Substitutions in a minibinder against a YkgJ family protein

The target is a bacterial YkgJ family cysteine cluster protein.

Target sequence: MDACACERCNSACRRDPGRLIPADMKKIAVFLNLSEKELLAGYLVRIAAAGKNCRIHFLAPAKLKAGRYLAVPGSTVPDYYAHENGRCVFLSAENLCSIHAVKPFECAAYMGCRHTFLGRPYKEKDVEAFFVSRWRKSQNLIS

Starting binder sequence: NPHLRVVRRARRRARRARRQIREVRAMGETLGTMARLNDLEAELEWDQHLGESYMLFYEREMAAA

Predicted starting complex, target first:
Amino acid sequence: MDACACERCNSACRRDPGRLIPADMKKIAVFLNLSEKELLAGYLVRIAAAGKNCRIHFLAPAKLKAGRYLAVPGSTVPDYYAHENGRCVFLSAENLCSIHAVKPFECAAYMGCRHTFLGRPYKEKDVEAFFVSRWRKSQNLIS
Amino acid sequence: NPHLRVVRRARRRARRARRQIREVRAMGETLGTMARLNDLEAELEWDQHLGESYMLFYEREMAAA
């Protein structure tokens, strides 16, 4: 399934970067010639899964507003973070993704112009459950 | 059963994605084939998830009946 290249889909990196799955850590780290620790400390943020007493966290690229990080890389974001627009740390000055060949799972899966997740209607509950299922046994990568 | 319909479609799509991954890998490594593989691997991961999830929904329905 091909990702949509329209302006609405491409603008997602200017608003809210997509979440990783655990396999993306290694792919992106190798691509950038970094260790996974360096990738997390320098470029990613921790996002807590929805729900009380949930200990599952996801990872996503950090985002910037007016040249400043909305949450410092390596940190856990506050609850309001998802409602703040910000420019993905990997978006170049030319509005190109510097890690396009290994872009995060959600960046590959979400098609904003259709509001779909890999060709199916976007359902927030189902998408959240997917990321929970993938990160449940990989929390050691986030530590 | 609507759950099994989702499972069957997800499994067909996963088989197609696996075949396409093999074909693209055979073409050699470029930035373009890396990007194509990344997209296909996302599709495969999602379709596997759907098949597993909806199979569990079906099994729970049958156990409750």

All structures and effects on binding described here are computer predictions, not measurements.

1. What does p.Glu45Asp do? In the binder's second helix, Glu45 lies against target Ile21, Phe105, Phe130 and Arg134, forming a salt bridge with the arginine. Result: Predicted binding is much weaker, and the starting design remains the current lead. The variant cannot be placed reliably on the target. Aspartate keeps the charge but is one methylene shorter, so reach probably matters here.

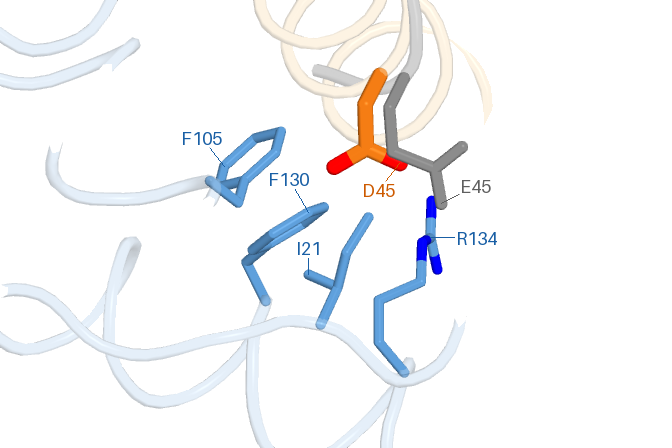
Close-up of p.Glu45Asp overlaid on the earlier pose, with the old side chain gray, the new one orange, and target Ile21, Phe105, Phe130 and Arg134 blue. These views use one predicted model apiece and draw its polar contacts as dashes; the discussion ignores those that don't recur across predictions.

2. Binder Ser53, farther along that helix, has no steady target contact. What follows from p.Ser53Arg? Result: Predicted binding is much stronger, and this variant becomes the current lead. Arg53 rests against target Asp126 and forms a salt bridge with it, which likely anchors this end of the helix. Binder Trp46 also gains contact with target Asp126 and Val127, and binder Arg13 hydrogen-bonds to the backbone of target Leu118, although binder Glu45 loses some packing.

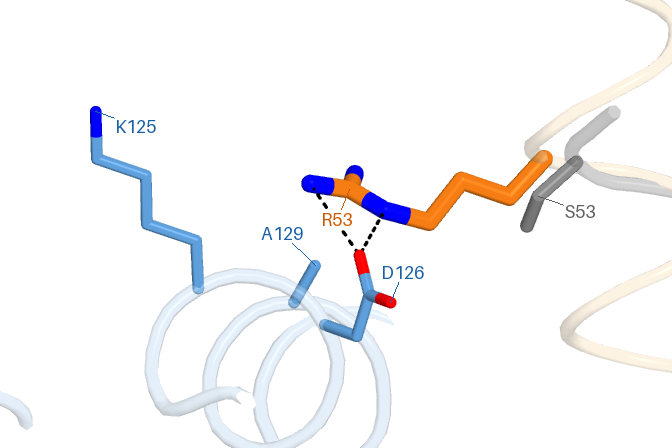
The p.Ser53Arg site with target Lys125, Asp126 and Ala129.

3. In the current lead, neighboring Tyr54 touches target Asp126 and hydrogen-bonds to it. How does p.Tyr54Gln fare? Result: The model predicts much weaker binding, so Tyr54 stays. Gln54 finds no lasting partner, and several other contacts disappear, including that of binder Trp46 with Asp126. Glutamine can donate hydrogen bonds, but presumably lacks the reach and rigidity of tyrosine.

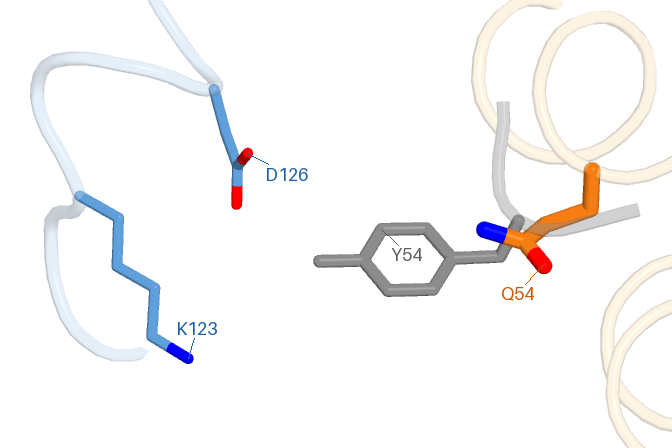
The p.Tyr54Gln site with target Lys123 and Asp126.

4. What happens when p.Arg53Tyr replaces the arginine paired with target Asp126? Result: Predicted binding is weaker, and Arg53 is retained. Tyr53 leans on target Ala129 instead, while binder His49 loses its contacts with Ala129 and the Asp126 backbone. The new packing apparently cannot make up for the salt bridge and these neighboring contacts.

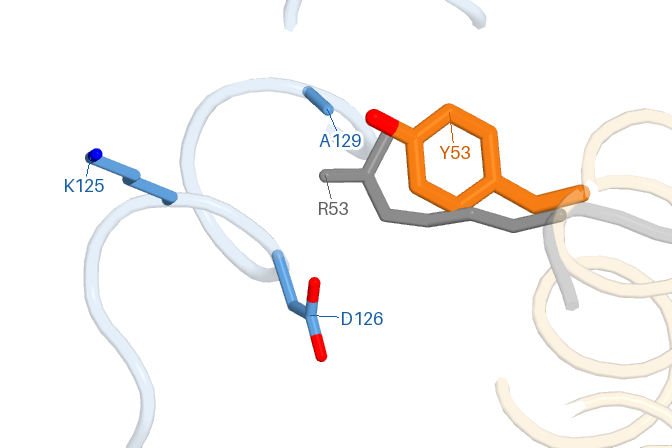
Target Lys125, Asp126 and Ala129 around p.Arg53Tyr.

5. This step, p.Tyr54His, changes the ring that touches and hydrogen-bonds to target Asp126. What is the effect? Result: With predicted binding much weaker, the current lead stands. His54 makes no steady target contact, and binder Leu50 and Arg53 lose their packing against Asp126. Together with step 3, this suggests that a shorter polar side chain cannot reach where the tyrosine hydroxyl does.

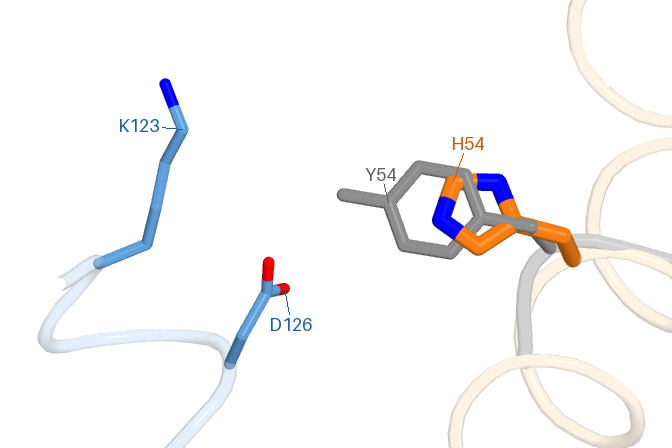
Target Lys123 and Asp126 beside p.Tyr54His.

6. On the binder's first helix, Arg13 hydrogen-bonds to the backbone of target Leu118 and sits near the like charge of target Arg120. What comes of p.Arg13Trp? Result: Binding is predicted to be much weaker, and the substitution is dropped. No dependable bound arrangement emerges, so contacts cannot explain the loss. The bulky indole may be hard to fit beside this target loop.

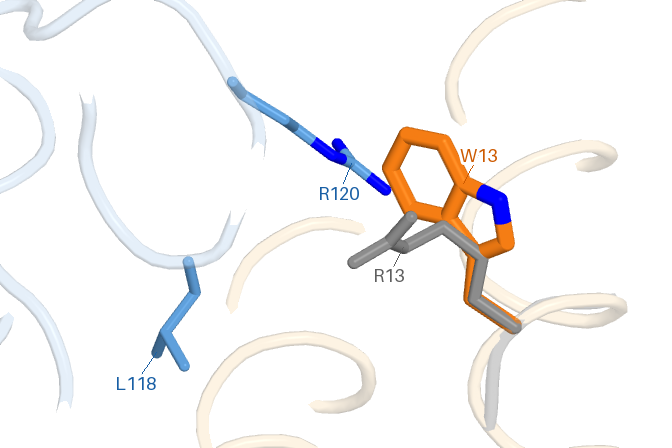
An overlay of p.Arg13Trp on the earlier pose, with target Leu118 and Arg120.

7. Binder Leu31, early in the second helix, rests on target Phe31. How does p.Leu31Val compare? Result: Predicted binding is weaker, so leucine stays. Val31 loses the aromatic partner and only grazes target Ala101. Although still hydrophobic, valine is probably too short to reach the ring, and its branching also suits a helix less well.

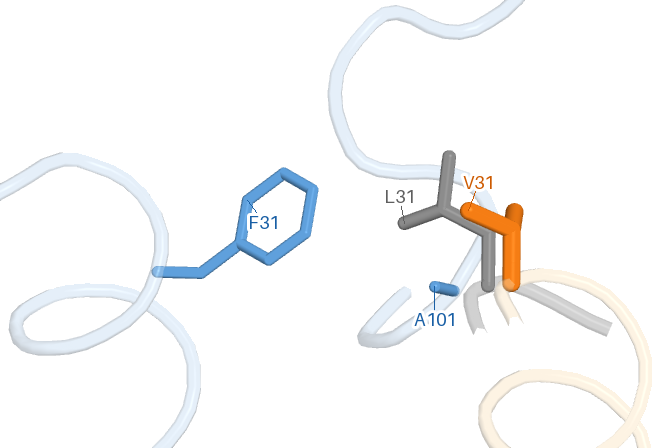
The p.Leu31Val site with target Phe31 and Ala101.

8. Midway along the second helix, Ala42 touches target Phe105. What does the larger side chain of p.Ala42His do? Result: Predicted binding is about the same, and the current lead keeps Ala42. His42 still meets Phe105 and adds a hydrogen bond to target Asp24, but the salt bridge from binder Asp39 to target Lys103 is lost. Gains and losses may cancel.

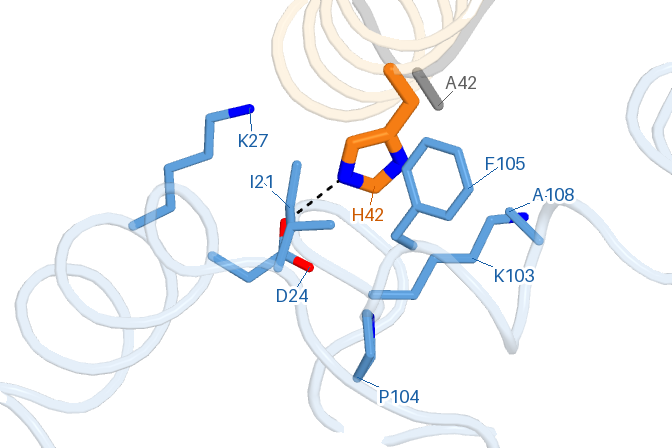
The p.Ala42His site amid target residues including Asp24, Lys103 and Phe105.

9. Binder His49, also on the second helix, lies against target Ala129 and Phe130 and hydrogen-bonds to the backbone of target Asp126. What should we expect from p.His49Phe? Result: Predicted binding is stronger, making this the current lead. Phe49 keeps both packing partners without the hydrogen bond, while binder Leu50 loses touch with target Arg120. A nonpolar ring likely suits this hydrophobic patch better than imidazole, which is costlier to remove from water.

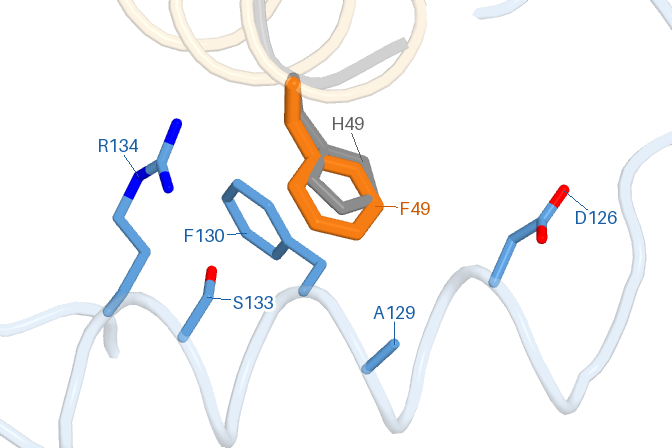
Target Asp126, Ala129, Phe130, Ser133 and Arg134 around p.His49Phe.

10. One turn away, binder Trp46 contacts target Phe117, Leu118, Asp126, Val127 and Phe130. Does p.Trp46Phe alter the prediction? Result: Predicted binding is essentially unchanged, and Trp46 stays. Phe46 holds the same hydrophobic partners, losing Asp126 and picking up target Phe105. Either aromatic side chain seems able to fill this site.

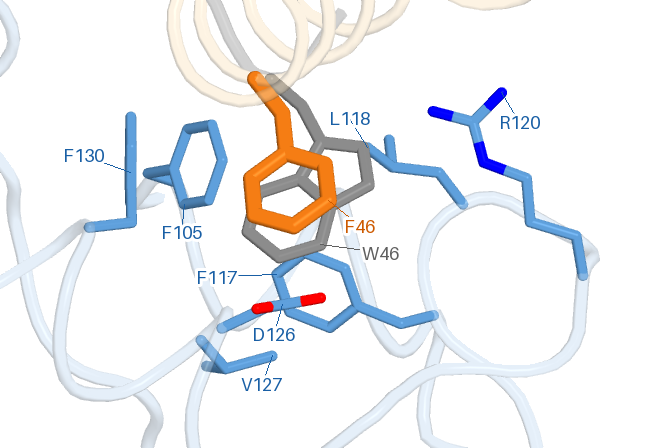
The p.Trp46Phe site with target residues including Phe105, Phe117, Leu118, Val127 and Phe130.

11. What if p.Leu31Arg puts a charged residue where the binder's leucine meets target Phe31? Result: Predicted binding holds about level, and the substitution is not carried forward. Arg31 maintains the contact with target Phe31 and adds target Met1. Its long hydrocarbon stem plausibly supplies the reach that valine lacks.

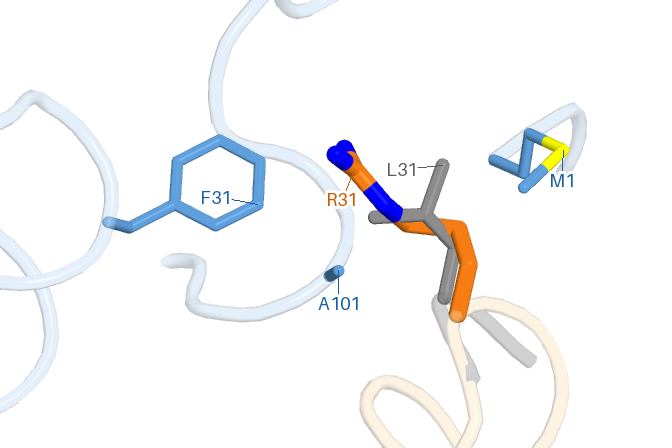
Target Met1, Phe31 and Ala101 around p.Leu31Arg.

12. Arg36, on the second helix, has no steady target partner in the current lead. What does p.Arg36Trp bring? Result: There is little change in predicted binding, so Arg36 remains. Trp36 also makes no lasting contact, which probably explains why such different side chains perform alike.

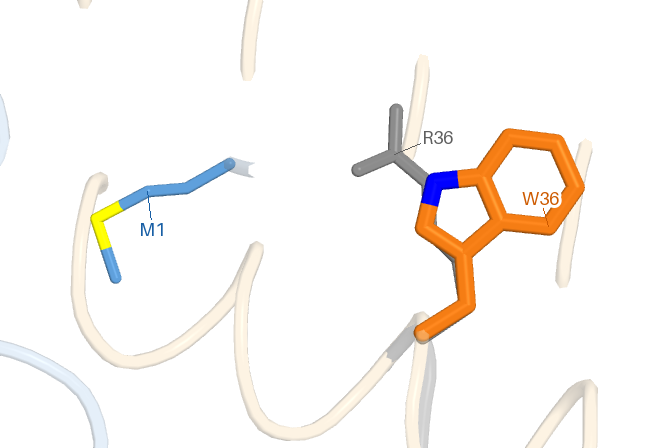
The p.Arg36Trp site with target Met1.

13. Binder Arg13 now lies against target Arg120, positive beside positive. What does reversing the charge with p.Arg13Glu do? Result: Predicted binding is about the same, and Arg13 is kept. Glu13 only brushes Arg120 and forms no salt bridge. Any relief from repulsion may be small or offset by lost packing.

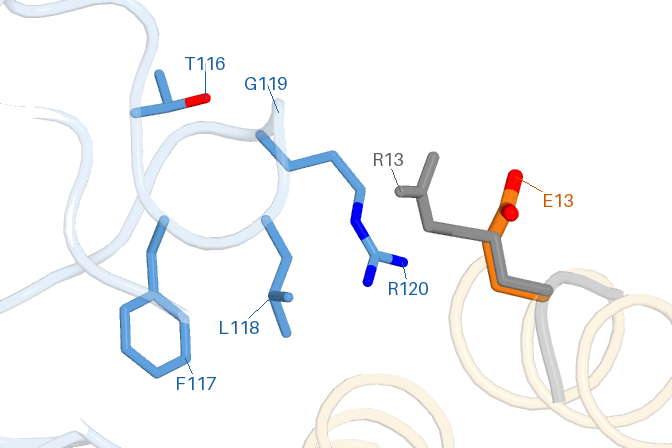
The target loop from Thr116 to Arg120 beside p.Arg13Glu.

14. And p.Arg13Val, which swaps the same neighbor of target Arg120 for a small, uncharged residue? Result: Predicted binding is again similar, leaving the current lead in place. Val13 scarcely reaches Arg120. Charge seems unimportant here, which points to bulk as the trouble in step 6, though that step uses an earlier lead in which Arg13 makes a hydrogen bond.

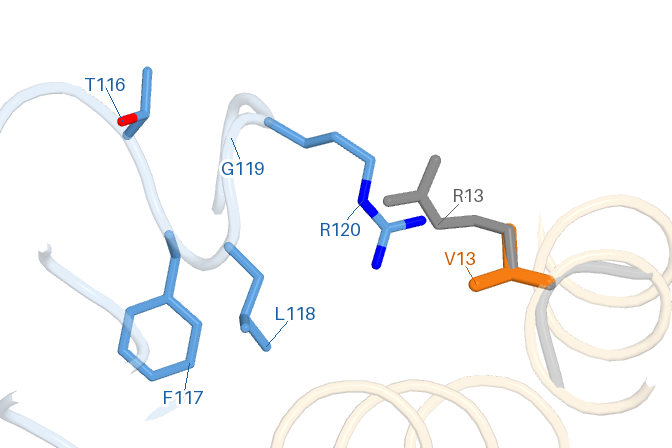
The p.Arg13Val site with target Thr116 through Arg120.

15. Binder Phe49 sits on target Ala129 and Phe130. How does the design respond to p.Phe49Lys? Result: Predicted binding becomes much weaker, so Phe49 stays. The model gives no trustworthy placement from which to read contacts. Unlike histidine or phenylalanine, lysine offers no ring, and its charge is probably unwelcome on this nonpolar surface.

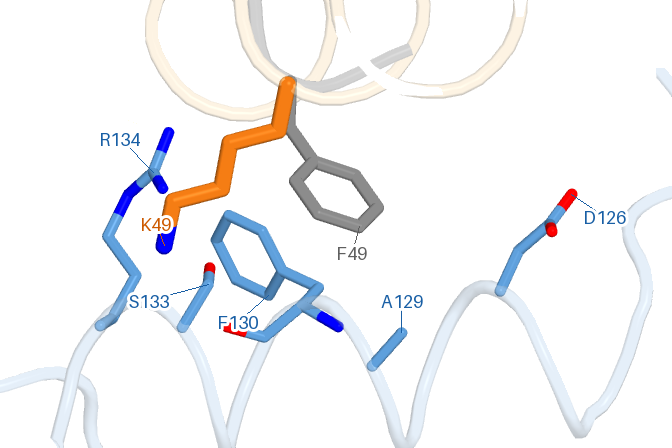
An overlay of p.Phe49Lys on the earlier pose, with target residues including Ala129 and Phe130.

16. Arg9, on the binder's first helix, makes no consistent target contact. What is the effect of p.Arg9Tyr? Result: Predicted binding is effectively unchanged, and Arg9 is retained. Tyr9 settles against target Arg120, but this contact appears to add little.

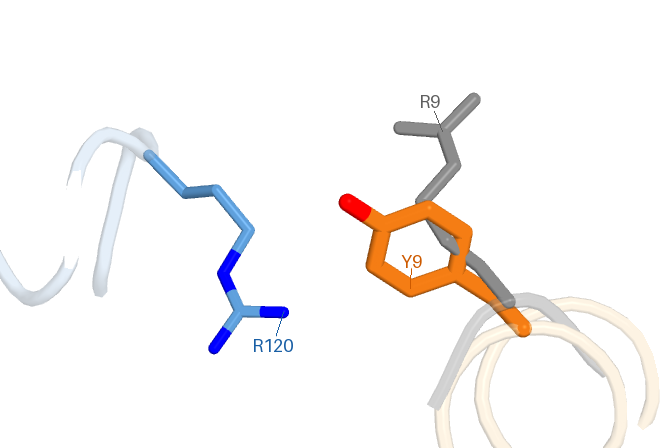
The p.Arg9Tyr site with target Arg120.

The highest-ranked design in the series carries p.Ser53Arg and p.His49Phe. Its interface is modelled with confidence, and its predicted binding is much stronger than that of the starting design.

Final binder sequence: NPHLRVVRRARRRARRARRQIREVRAMGETLGTMARLNDLEAELEWDQFLGERYMLFYEREMAAA

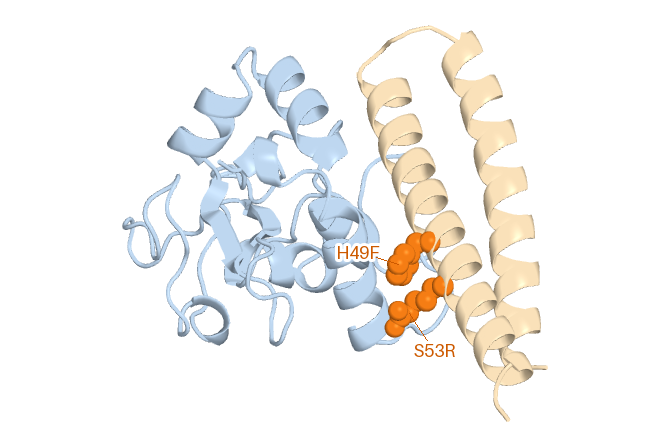
The whole final complex, with the target pale blue, the binder pale orange, and the substituted Phe49 and Arg53 side chains as orange spheres.

What, then, does this target want from a binder? The predictions favor an interface carried by the second helix, with an aromatic center: tryptophan or phenylalanine at 46 against target Phe117, Leu118, Val127 and Phe130, and phenylalanine at 49 against target Ala129 and Phe130. Around that center they favor polar side chains with enough reach, namely glutamate at 45 for target Arg134, and arginine at 53 and tyrosine at 54 for target Asp126. Position 31 appears to need enough length to meet target Phe31. Binder Asp39 and Glu41 form modelled salt bridges with target Lys103 and Lys27, respectively, though neither is varied here.

The predictions argue against shortening the side chains at 31, 45 or 54, giving up the salt bridge at 53, or placing lysine at 49 or tryptophan at 13. The substitutions tried at 9, 36 and 42 bring no predicted advantage, even where they add a contact.